Engineer: The site on Centromere protein M mixes exposed tyrosine and leucine with charged side chains. How can a nanobody cover the greasy parts while satisfying the polar ones?

Target: MALLRPLDKLPTLDVATVLLLGTEETLLQQLGAAIIEECEGTAKIQVHMASSLPLPSDRECFRPRIDLIVFVLSLHSKYSLKTVELSLPHVDASFFLGKVCFLVTGGEMLP

Starting nanobody: DVQLVESGGGLVQPGGSLRLSCAYSGSISSDDLMDWYRQAPGKERELVAGILMGEIADADSTNYADSVKGRFTISRDSAKNTVYLQMNSLKPEDTAVYYCNAIVGVGGRTYNYWGQGTQVTVSS

Co-folded model of the target and the binder:
């Protein structure tokens, strides 16, 4: 079973890498852009995006070290919830010592 | 073990339609996912569409890449153990090998199964 571990590669010098995981492409792109903008001038951030874990094997080989994982999920999408549930076993337990964040959406309802 | 066999690929003109089929054998439960991926030459494999297997193919239980929304539809037929990808309004940029993928959870572990792929070529 493929397992994403912190500190599994040499760090990218002066850059922190955030992996955004979620099924809503537009939301991930907006969040990624906002993270980079908020950190501009203080830190260099790379944002990588995928729908789920494990990453495809070709991506896994070439990716940088992942410093933070953000799961983005919608309470209105059973598909979204299930992708997170199925992805979690691929996250090494040591990430949960402060290197995983969950961003939950779906608090707005339309009549 | 799960085995996946794709079919339905071919050559089609821009604006045309194809329906891909993914026949599966083995245990796929209502808590599992089945996805279509595609890979164009020189590009990474990308998610196209996905469906939660125990559900009706509605907005809550499906997912689509932005580039295919409104043109592609994923569906399933449990009696035939098959997942479909209906591809309408095809464009040259849809040219790729299309892969069926099953994401199966068993005993707290997740397993990925892949088919061999089917070629879709959109060219005049």
């Amino acid at each position: 079973m493929a397992l994403l571990r912190p500190l599994d590669k040499l760090p990218t010098l002066d850059v922190a890498t955030v992996l955004l995981l979620g099924t809503e492409e537009t939301l991930l792109q907006q969040l990624g852009a906002a993270i980079i903008e908020e950190c501009e001038g203080t830190a260099k951030i790379q944002v990588h995006m995928a729908s789920s874990l494990p990453l495809p094997s070709d991506r896994e080989c070439f990716r940088p070290r992942i410093d933070l994982i953000v799961f983005v999920l919608s309470l209105h999408s059973k598909y979204s919830l299930k992708t997170v549930e199925l992805s979690l076993p691929h996250v090494d337990a040591s990430f949960f010592l402060g290197k995983v964040c969950f961003l939950v959406t779906g608090g707005e309802m339309l009549p | 073990d799960v085995q996946l066999v794709e079919s339905g690929g071919g050559l089609v003109q821009p604006g045309g339609s194809l329906r891909l089929s993914c026949a599966y054998s083995g245990s796929i439960s209502s808590d599992d996912l089945m996805d279509w991926y595609r890979q164009a030459p020189g590009k990474e494999r990308e998610l196209v569409a996905g469906i939660l297997m125990g559900e009706i193919a509605d907005a809550d239980s499906t997912n689509y890449a932005d580039s295919v929304k409104g043109r592609f539809t994923i569906s399933r037929d449990s009696a035939k153990n098959t997942v479909y990808l209906q591809m309408n309004s095809l464009k040259p940029e849809d040219t790729a090998v299309y892969y069926c993928n099953a994401i199966v959870g068993v005993g707290g572990r997740t397993y990925n199964y892949w088919g061999q792929g089917t070629q879709v070529t959109v060219s005049s």

Analyst: All structures and binding effects here come from computation, not measurement. Numbering is sequential along each chain, not by an antibody scheme. Initially, the binder's CDR1 and CDR2 meet the target's helical Lys78, Tyr79 and Lys82, CDR3 reaches its Leu86 and His90, and framework Glu44 pairs with its Arg59. Each step modifies the best design so far, the parent.

Engineer: What comes of L33I in CDR1 with I103Q in CDR3?

Analyst: The pair ranks better and becomes the parent. Ile33 keeps leucine's packing against target Tyr79, Lys82, Thr83 and Leu86. Gln103 only grazes Leu86, where isoleucine packed, and framework Gln39 gains a hydrogen bond to target Asp58. Neither replacement can be credited separately.

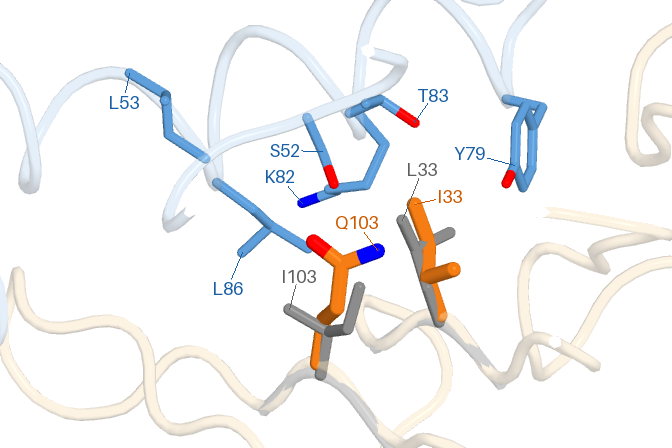
L33I and I103Q near target Tyr79, Lys82, Thr83 and Leu86, with old side chains gray, new ones orange and target residues blue. Here and below, any dashes link polar atoms that lie close in one sampled model; a bond that most other predictions lack is treated as absent in the text.

Engineer: And I51F with L52T, in CDR2?

Analyst: Predicted affinity decreases sharply, and no reliable pose emerges. In the parent, Ile51 skims target Tyr79 while Leu52 lies against target Lys78 and Lys82. Threonine may cover those lysines' hydrocarbon stems poorly, or phenylalanine may crowd the loop.

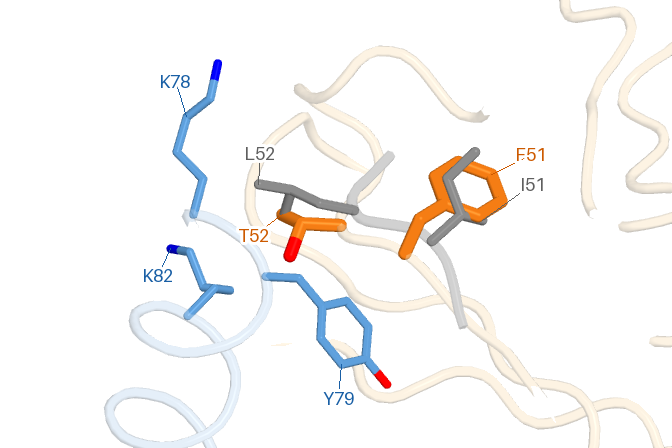
L52T and I51F laid onto the parent's pose, beside target Lys78, Tyr79 and Lys82.

Engineer: What about reversing a CDR3 charge with R109E?

Analyst: It ranks about the same, so the parent stays. Glutamate rests against target Met1 as arginine did, suggesting that charge matters little here. Binder Glu55 loses its salt bridge to target Lys78 without evident cost.

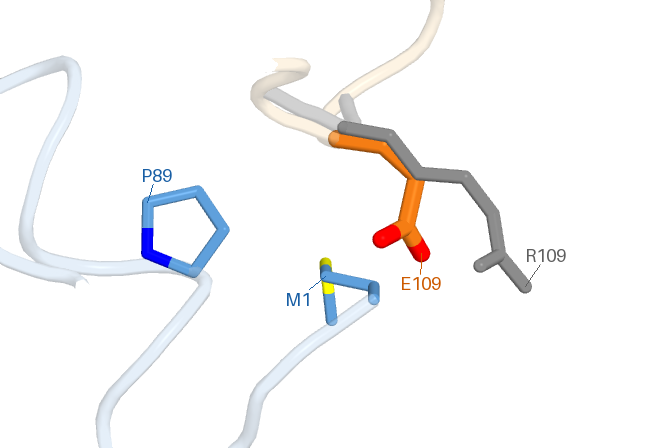
R109E with target Met1 and Pro89.

Engineer: How do D31E, I56T and G108V fare, spread across the CDRs?

Analyst: The calculation favors them, and they are carried forward. Asp31 hardly reached target Lys82; the longer Glu31 forms a salt bridge with it. Position 56 still has no steady contact, and 108 still just brushes target Pro89. Binder Tyr37 gains a hydrogen bond to target Ser52, and binder Ser61 to the Tyr79 backbone, while binder Glu55 and Asp60 lose their bonds around Lys78. The new bridge plausibly helps, but is not isolated.

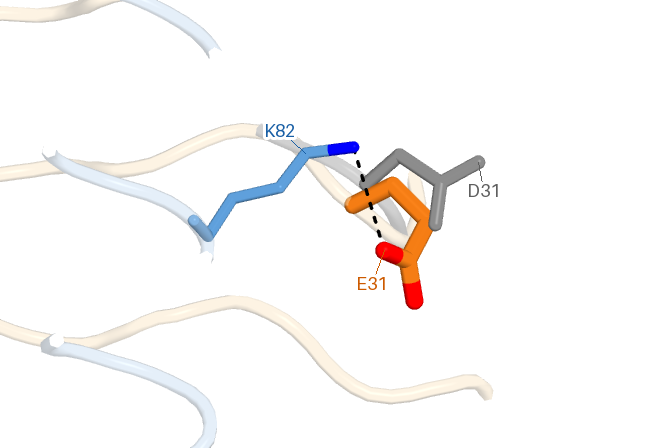
D31E beside target Lys82.

Engineer: Suppose CDR1 takes E31D and I33F.

Analyst: That ranks far worse. Asp31 manages the salt bridge to target Lys82, but Phe33 lacks isoleucine's contact with target Thr83, and framework Tyr37 and Gln39 lose their hydrogen bonds. The bulky ring may shift how the binder sits.

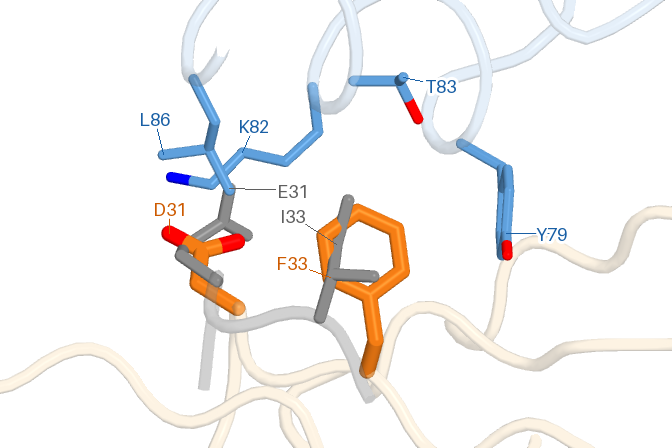
I33F and E31D with target Tyr79, Lys82, Thr83 and Leu86.

Engineer: What about Q103I, G105L and T110N in CDR3?

Analyst: They are disfavored by the calculation. Ile103 only grazes target Leu86, and Leu105 finds no steady partner, so the added hydrocarbon apparently covers little. Asn110 packs against Leu86 but drops threonine's hydrogen bond to its backbone. Binder Ile33 also slips off target Tyr79 and Thr83.

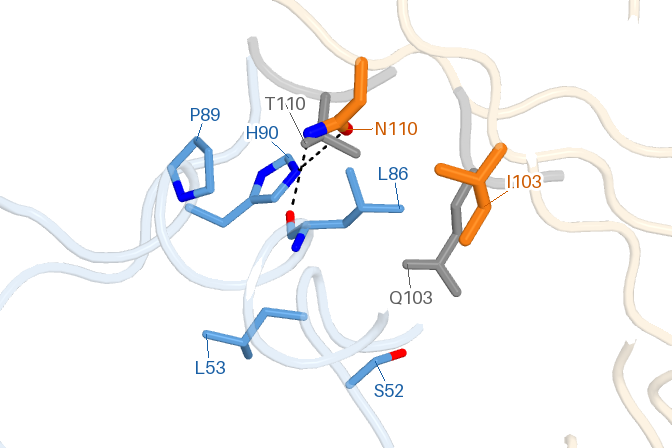
T110N and Q103I near target Ser52, Leu53, Leu86, Pro89 and His90.

Engineer: Take G50Y in CDR2 with V108N in CDR3.

Analyst: Predicted affinity decreases steeply, leaving no trustworthy pose. The parent's Gly50 sits just beside target Tyr79, where another ring may not fit. Val108 has only a glancing contact with target Pro89, making it the less likely culprit.

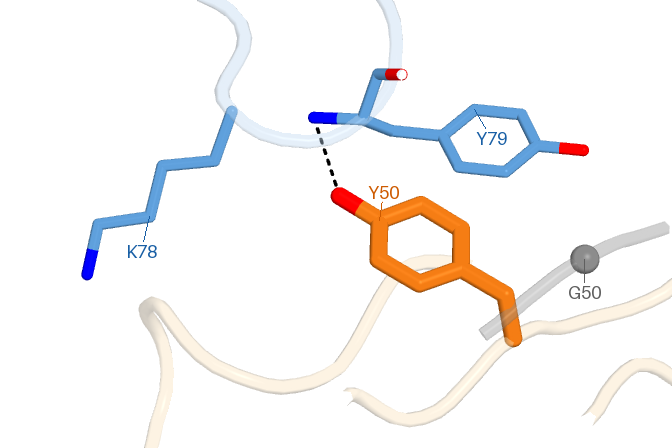
G50Y beside target Lys78 and Tyr79.

Engineer: What does L52G do alone?

Analyst: It ranks much worse. Binder Leu52 packs against target Lys78, Tyr79 and Lys82, whereas glycine scarcely reaches Tyr79. Binder Asp58 gains a salt bridge to Lys78, but that apparently cannot make up for the missing nonpolar cover and the hydrogen bonds lost from binder Tyr37 and Ser61.

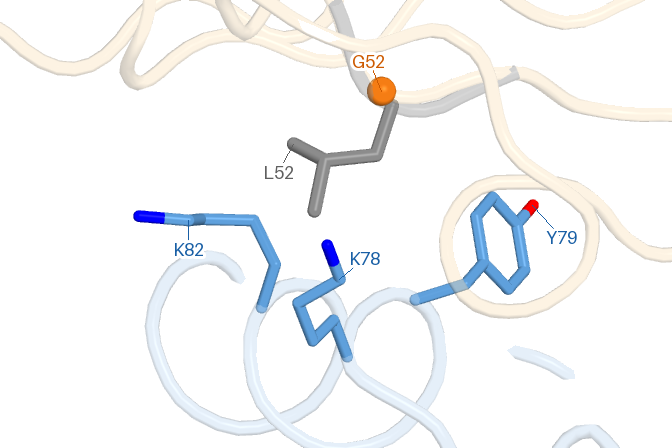
L52G with target Lys78, Tyr79 and Lys82.

Engineer: And G50S and I51L in CDR2, plus T110H in CDR3?

Analyst: The calculation strongly disfavors the set and cannot place it confidently. The CDR2 replacements alter residues bordering target Tyr79, while histidine puts a ring where threonine bonded to the target's Leu86 backbone. Crowding at either spot is possible.

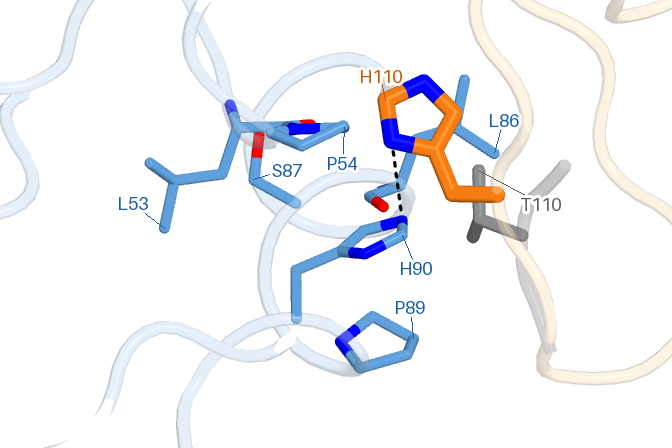
T110H with target Leu86, Ser87, Pro89 and His90.

Engineer: How about I33F, L52I and G105Y, one in each CDR?

Analyst: This ranks far worse, without a dependable pose. Binder Ile33 and Leu52 both pack against target Tyr79 and Lys82, so reshaping them together may spoil that fit. Tyr105 also adds bulk where glycine skimmed target Leu86.

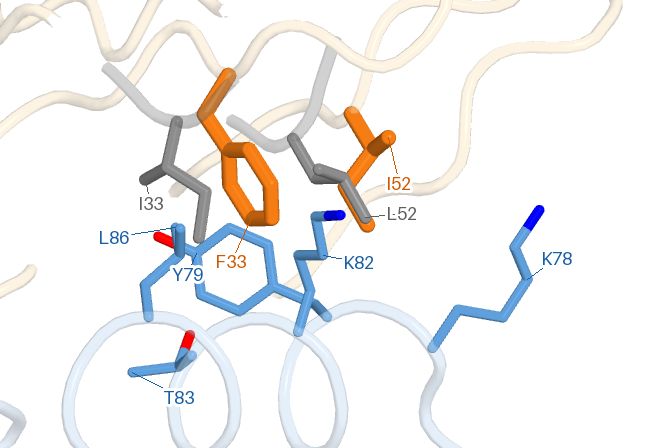
I33F and L52I near target Lys78, Tyr79, Lys82, Thr83 and Leu86.

Engineer: What happens with T110A in CDR3?

Analyst: Predicted affinity increases, making this the parent. Threonine's hydrogen bond to the target's Leu86 backbone goes, but alanine packs against Leu86, Pro89 and His90, and its own backbone hydrogen-bonds to His90. The smaller side chain probably lets the loop settle closer.

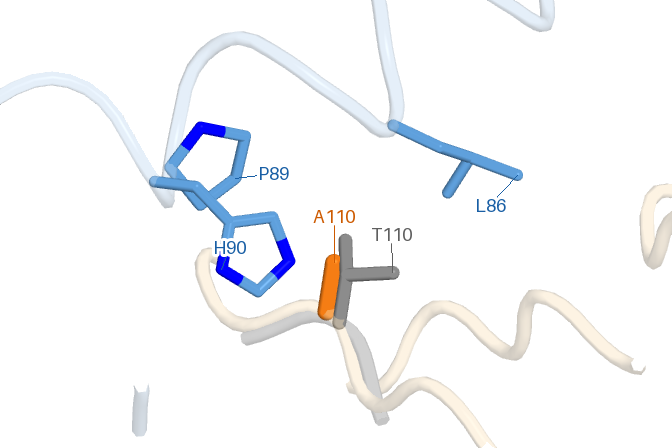
T110A with target Leu86, Pro89 and His90.

Engineer: And G50N by itself?

Analyst: It is heavily disfavored by the calculation, with no credible pose. Every variant replacing binder Gly50 has lost its pose, and here nothing else changes. I infer that there is little room beside target Tyr79, or that the backbone needs glycine's flexibility.

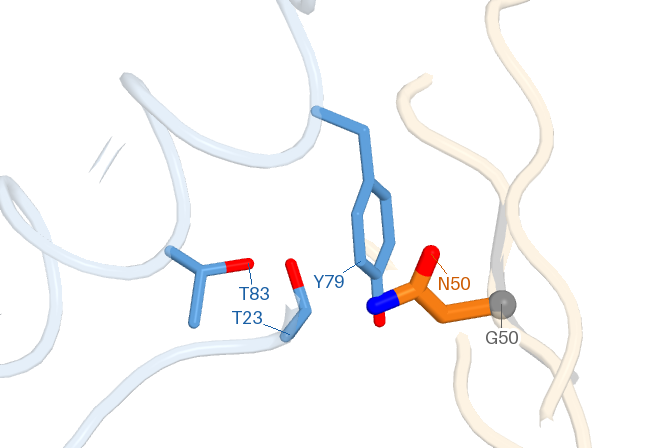
G50N laid onto the parent's pose, near target Thr23, Tyr79 and Thr83.

Engineer: Consider D35G in CDR1 with G105P and A110L in CDR3.

Analyst: Predicted affinity decreases greatly, and the placement is uncertain. Glycine removes the carboxylate that hydrogen-bonds to target Tyr79, proline constrains CDR3, and leucine may overfill alanine's spot by target His90. Any of these could be responsible.

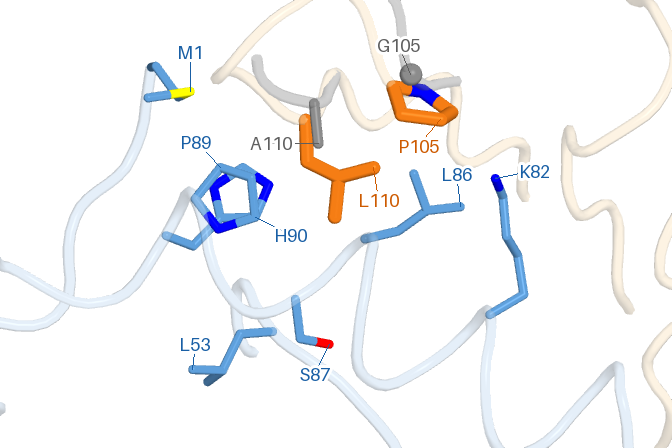
A110L and G105P laid onto the parent's pose, near target Leu86, Pro89 and His90.

Engineer: What about L52I in CDR2 with R109H in CDR3?

Analyst: The pair ranks far worse. Ile52 retains leucine's target partners, and His109 brushes target Pro89 as arginine did. Binder Ser61 loses its bond to the Tyr79 backbone, and binder Ala110 its packing against His90, though Glu31 gains a bridge to target Lys78. Isoleucine's branching may matter, but the contacts hardly explain so large a drop.

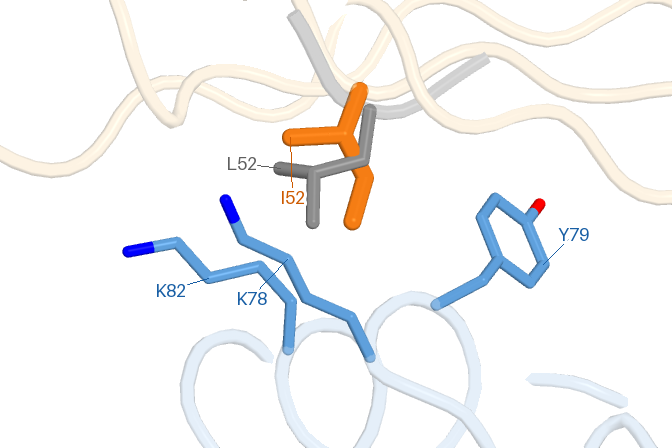
L52I with target Lys78, Tyr79 and Lys82.

Engineer: How does A110Y compare?

Analyst: The calculation disfavors it. Tyrosine hydrogen-bonds to target Lys82 and still packs against Leu86, but abandons Pro89 and His90. Binder Ile33 also loses target Thr83 and Leu86, suggesting that the ring disturbs neighboring packing.

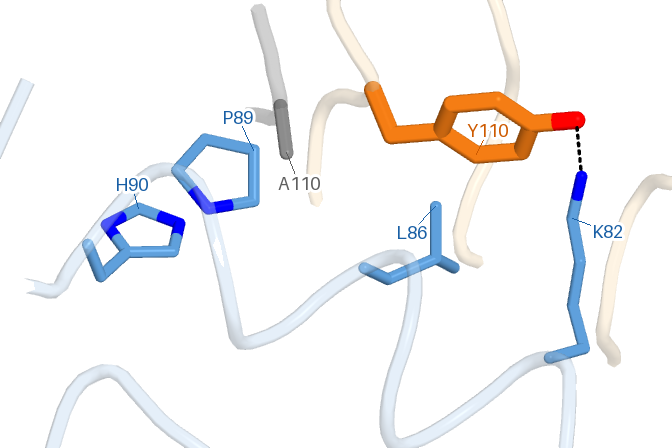
A110Y with target Lys82, Leu86, Pro89 and His90.

Engineer: And D35Q in CDR1?

Analyst: Predicted affinity decreases. Glutamine preserves the hydrogen bond to target Tyr79, yet binder Ile33, Ser61 and Ala110 lose contact with target Thr83, the Tyr79 backbone and His90, respectively. Aspartate's shorter reach or its charge may seat the binder better.

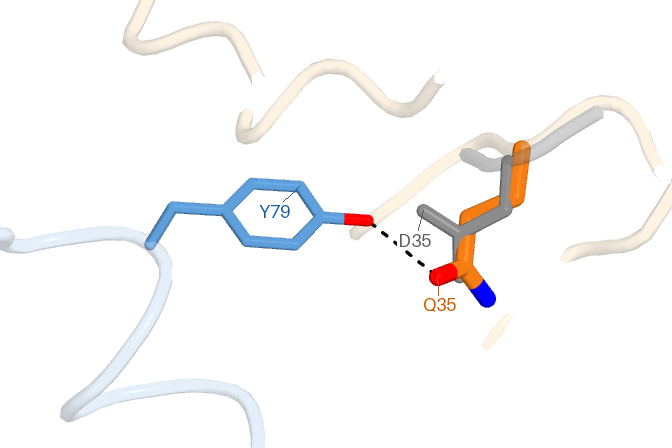
D35Q beside target Tyr79.

Engineer: Suppose E31I and I33T in CDR1 join L52I in CDR2.

Analyst: The result ranks much worse and has no convincing pose. Ile31 cannot form a salt bridge with target Lys82, Thr33 brings a hydroxyl into largely nonpolar packing, and Ile52 changes the shape beside target Tyr79. Their effects cannot be separated.

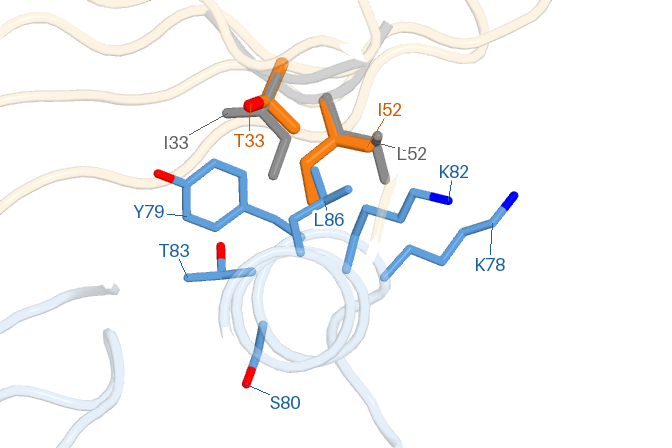
I33T and L52I laid onto the parent's pose, near target Lys78, Tyr79, Lys82 and Leu86.

Engineer: What of E31D with D35L, both in CDR1?

Analyst: They are strongly disfavored by the calculation, which finds no reliable placement. Leucine cannot replace aspartate's hydrogen bond to target Tyr79. That seems the likelier cause, since binder Asp31 could reach target Lys82 earlier, although that variant also ranked far worse.

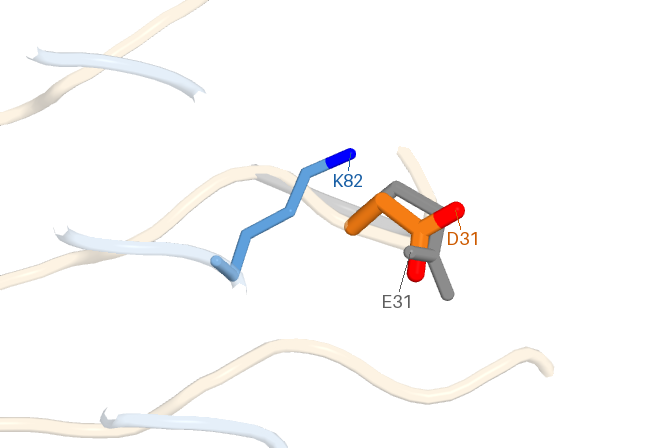
E31D laid onto the parent's pose, beside target Lys82.

Engineer: Which design is best overall?

Analyst: The one carrying D31E, L33I, I56T, I103Q, G108V and T110A. It ranks far better than the start, with a confidently predicted interface.

Final nanobody: DVQLVESGGGLVQPGGSLRLSCAYSGSISSEDIMDWYRQAPGKERELVAGILMGETADADSTNYADSVKGRFTISRDSAKNTVYLQMNSLKPEDTAVYYCNAQVGVGVRAYNYWGQGTQVTVSS

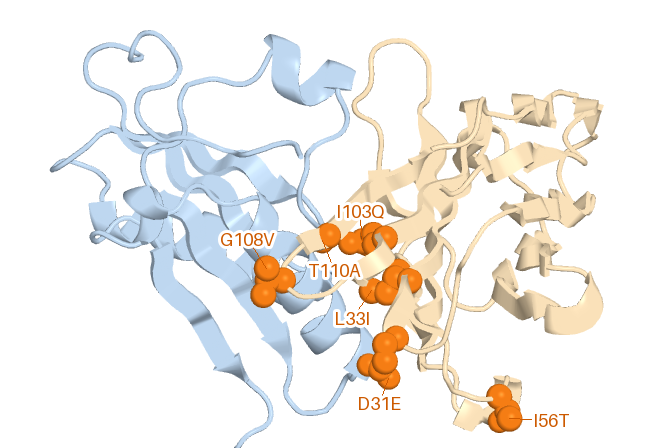
The whole final complex, with the target pale blue, the binder pale orange and side chains differing from the start as orange spheres.

Engineer: So what does this target want from a binder?

Analyst: The predictions favor a close fit around target Tyr79, Lys82 and Leu86. On the binder, that means aliphatic packing from Ile33 and Leu52, glycine at 50, and the short hydrogen-bond acceptor Asp35. Glu31 offers Lys82 a complementary charge, though its separate benefit is unproven. Small Ala110 suits the spot by target Pro89 and His90. Framework Tyr37, Gln39 and Glu44 supply polar partners for target Ser51 and Ser52, Asp58, and Arg59, respectively.

The predictions argue against adding a side chain at binder position 50, stripping Leu52, swapping Asp35 for glutamine or putting tyrosine at 110. Phenylalanine at 33 and isoleucine at 52 also look risky, though they appear only alongside other replacements.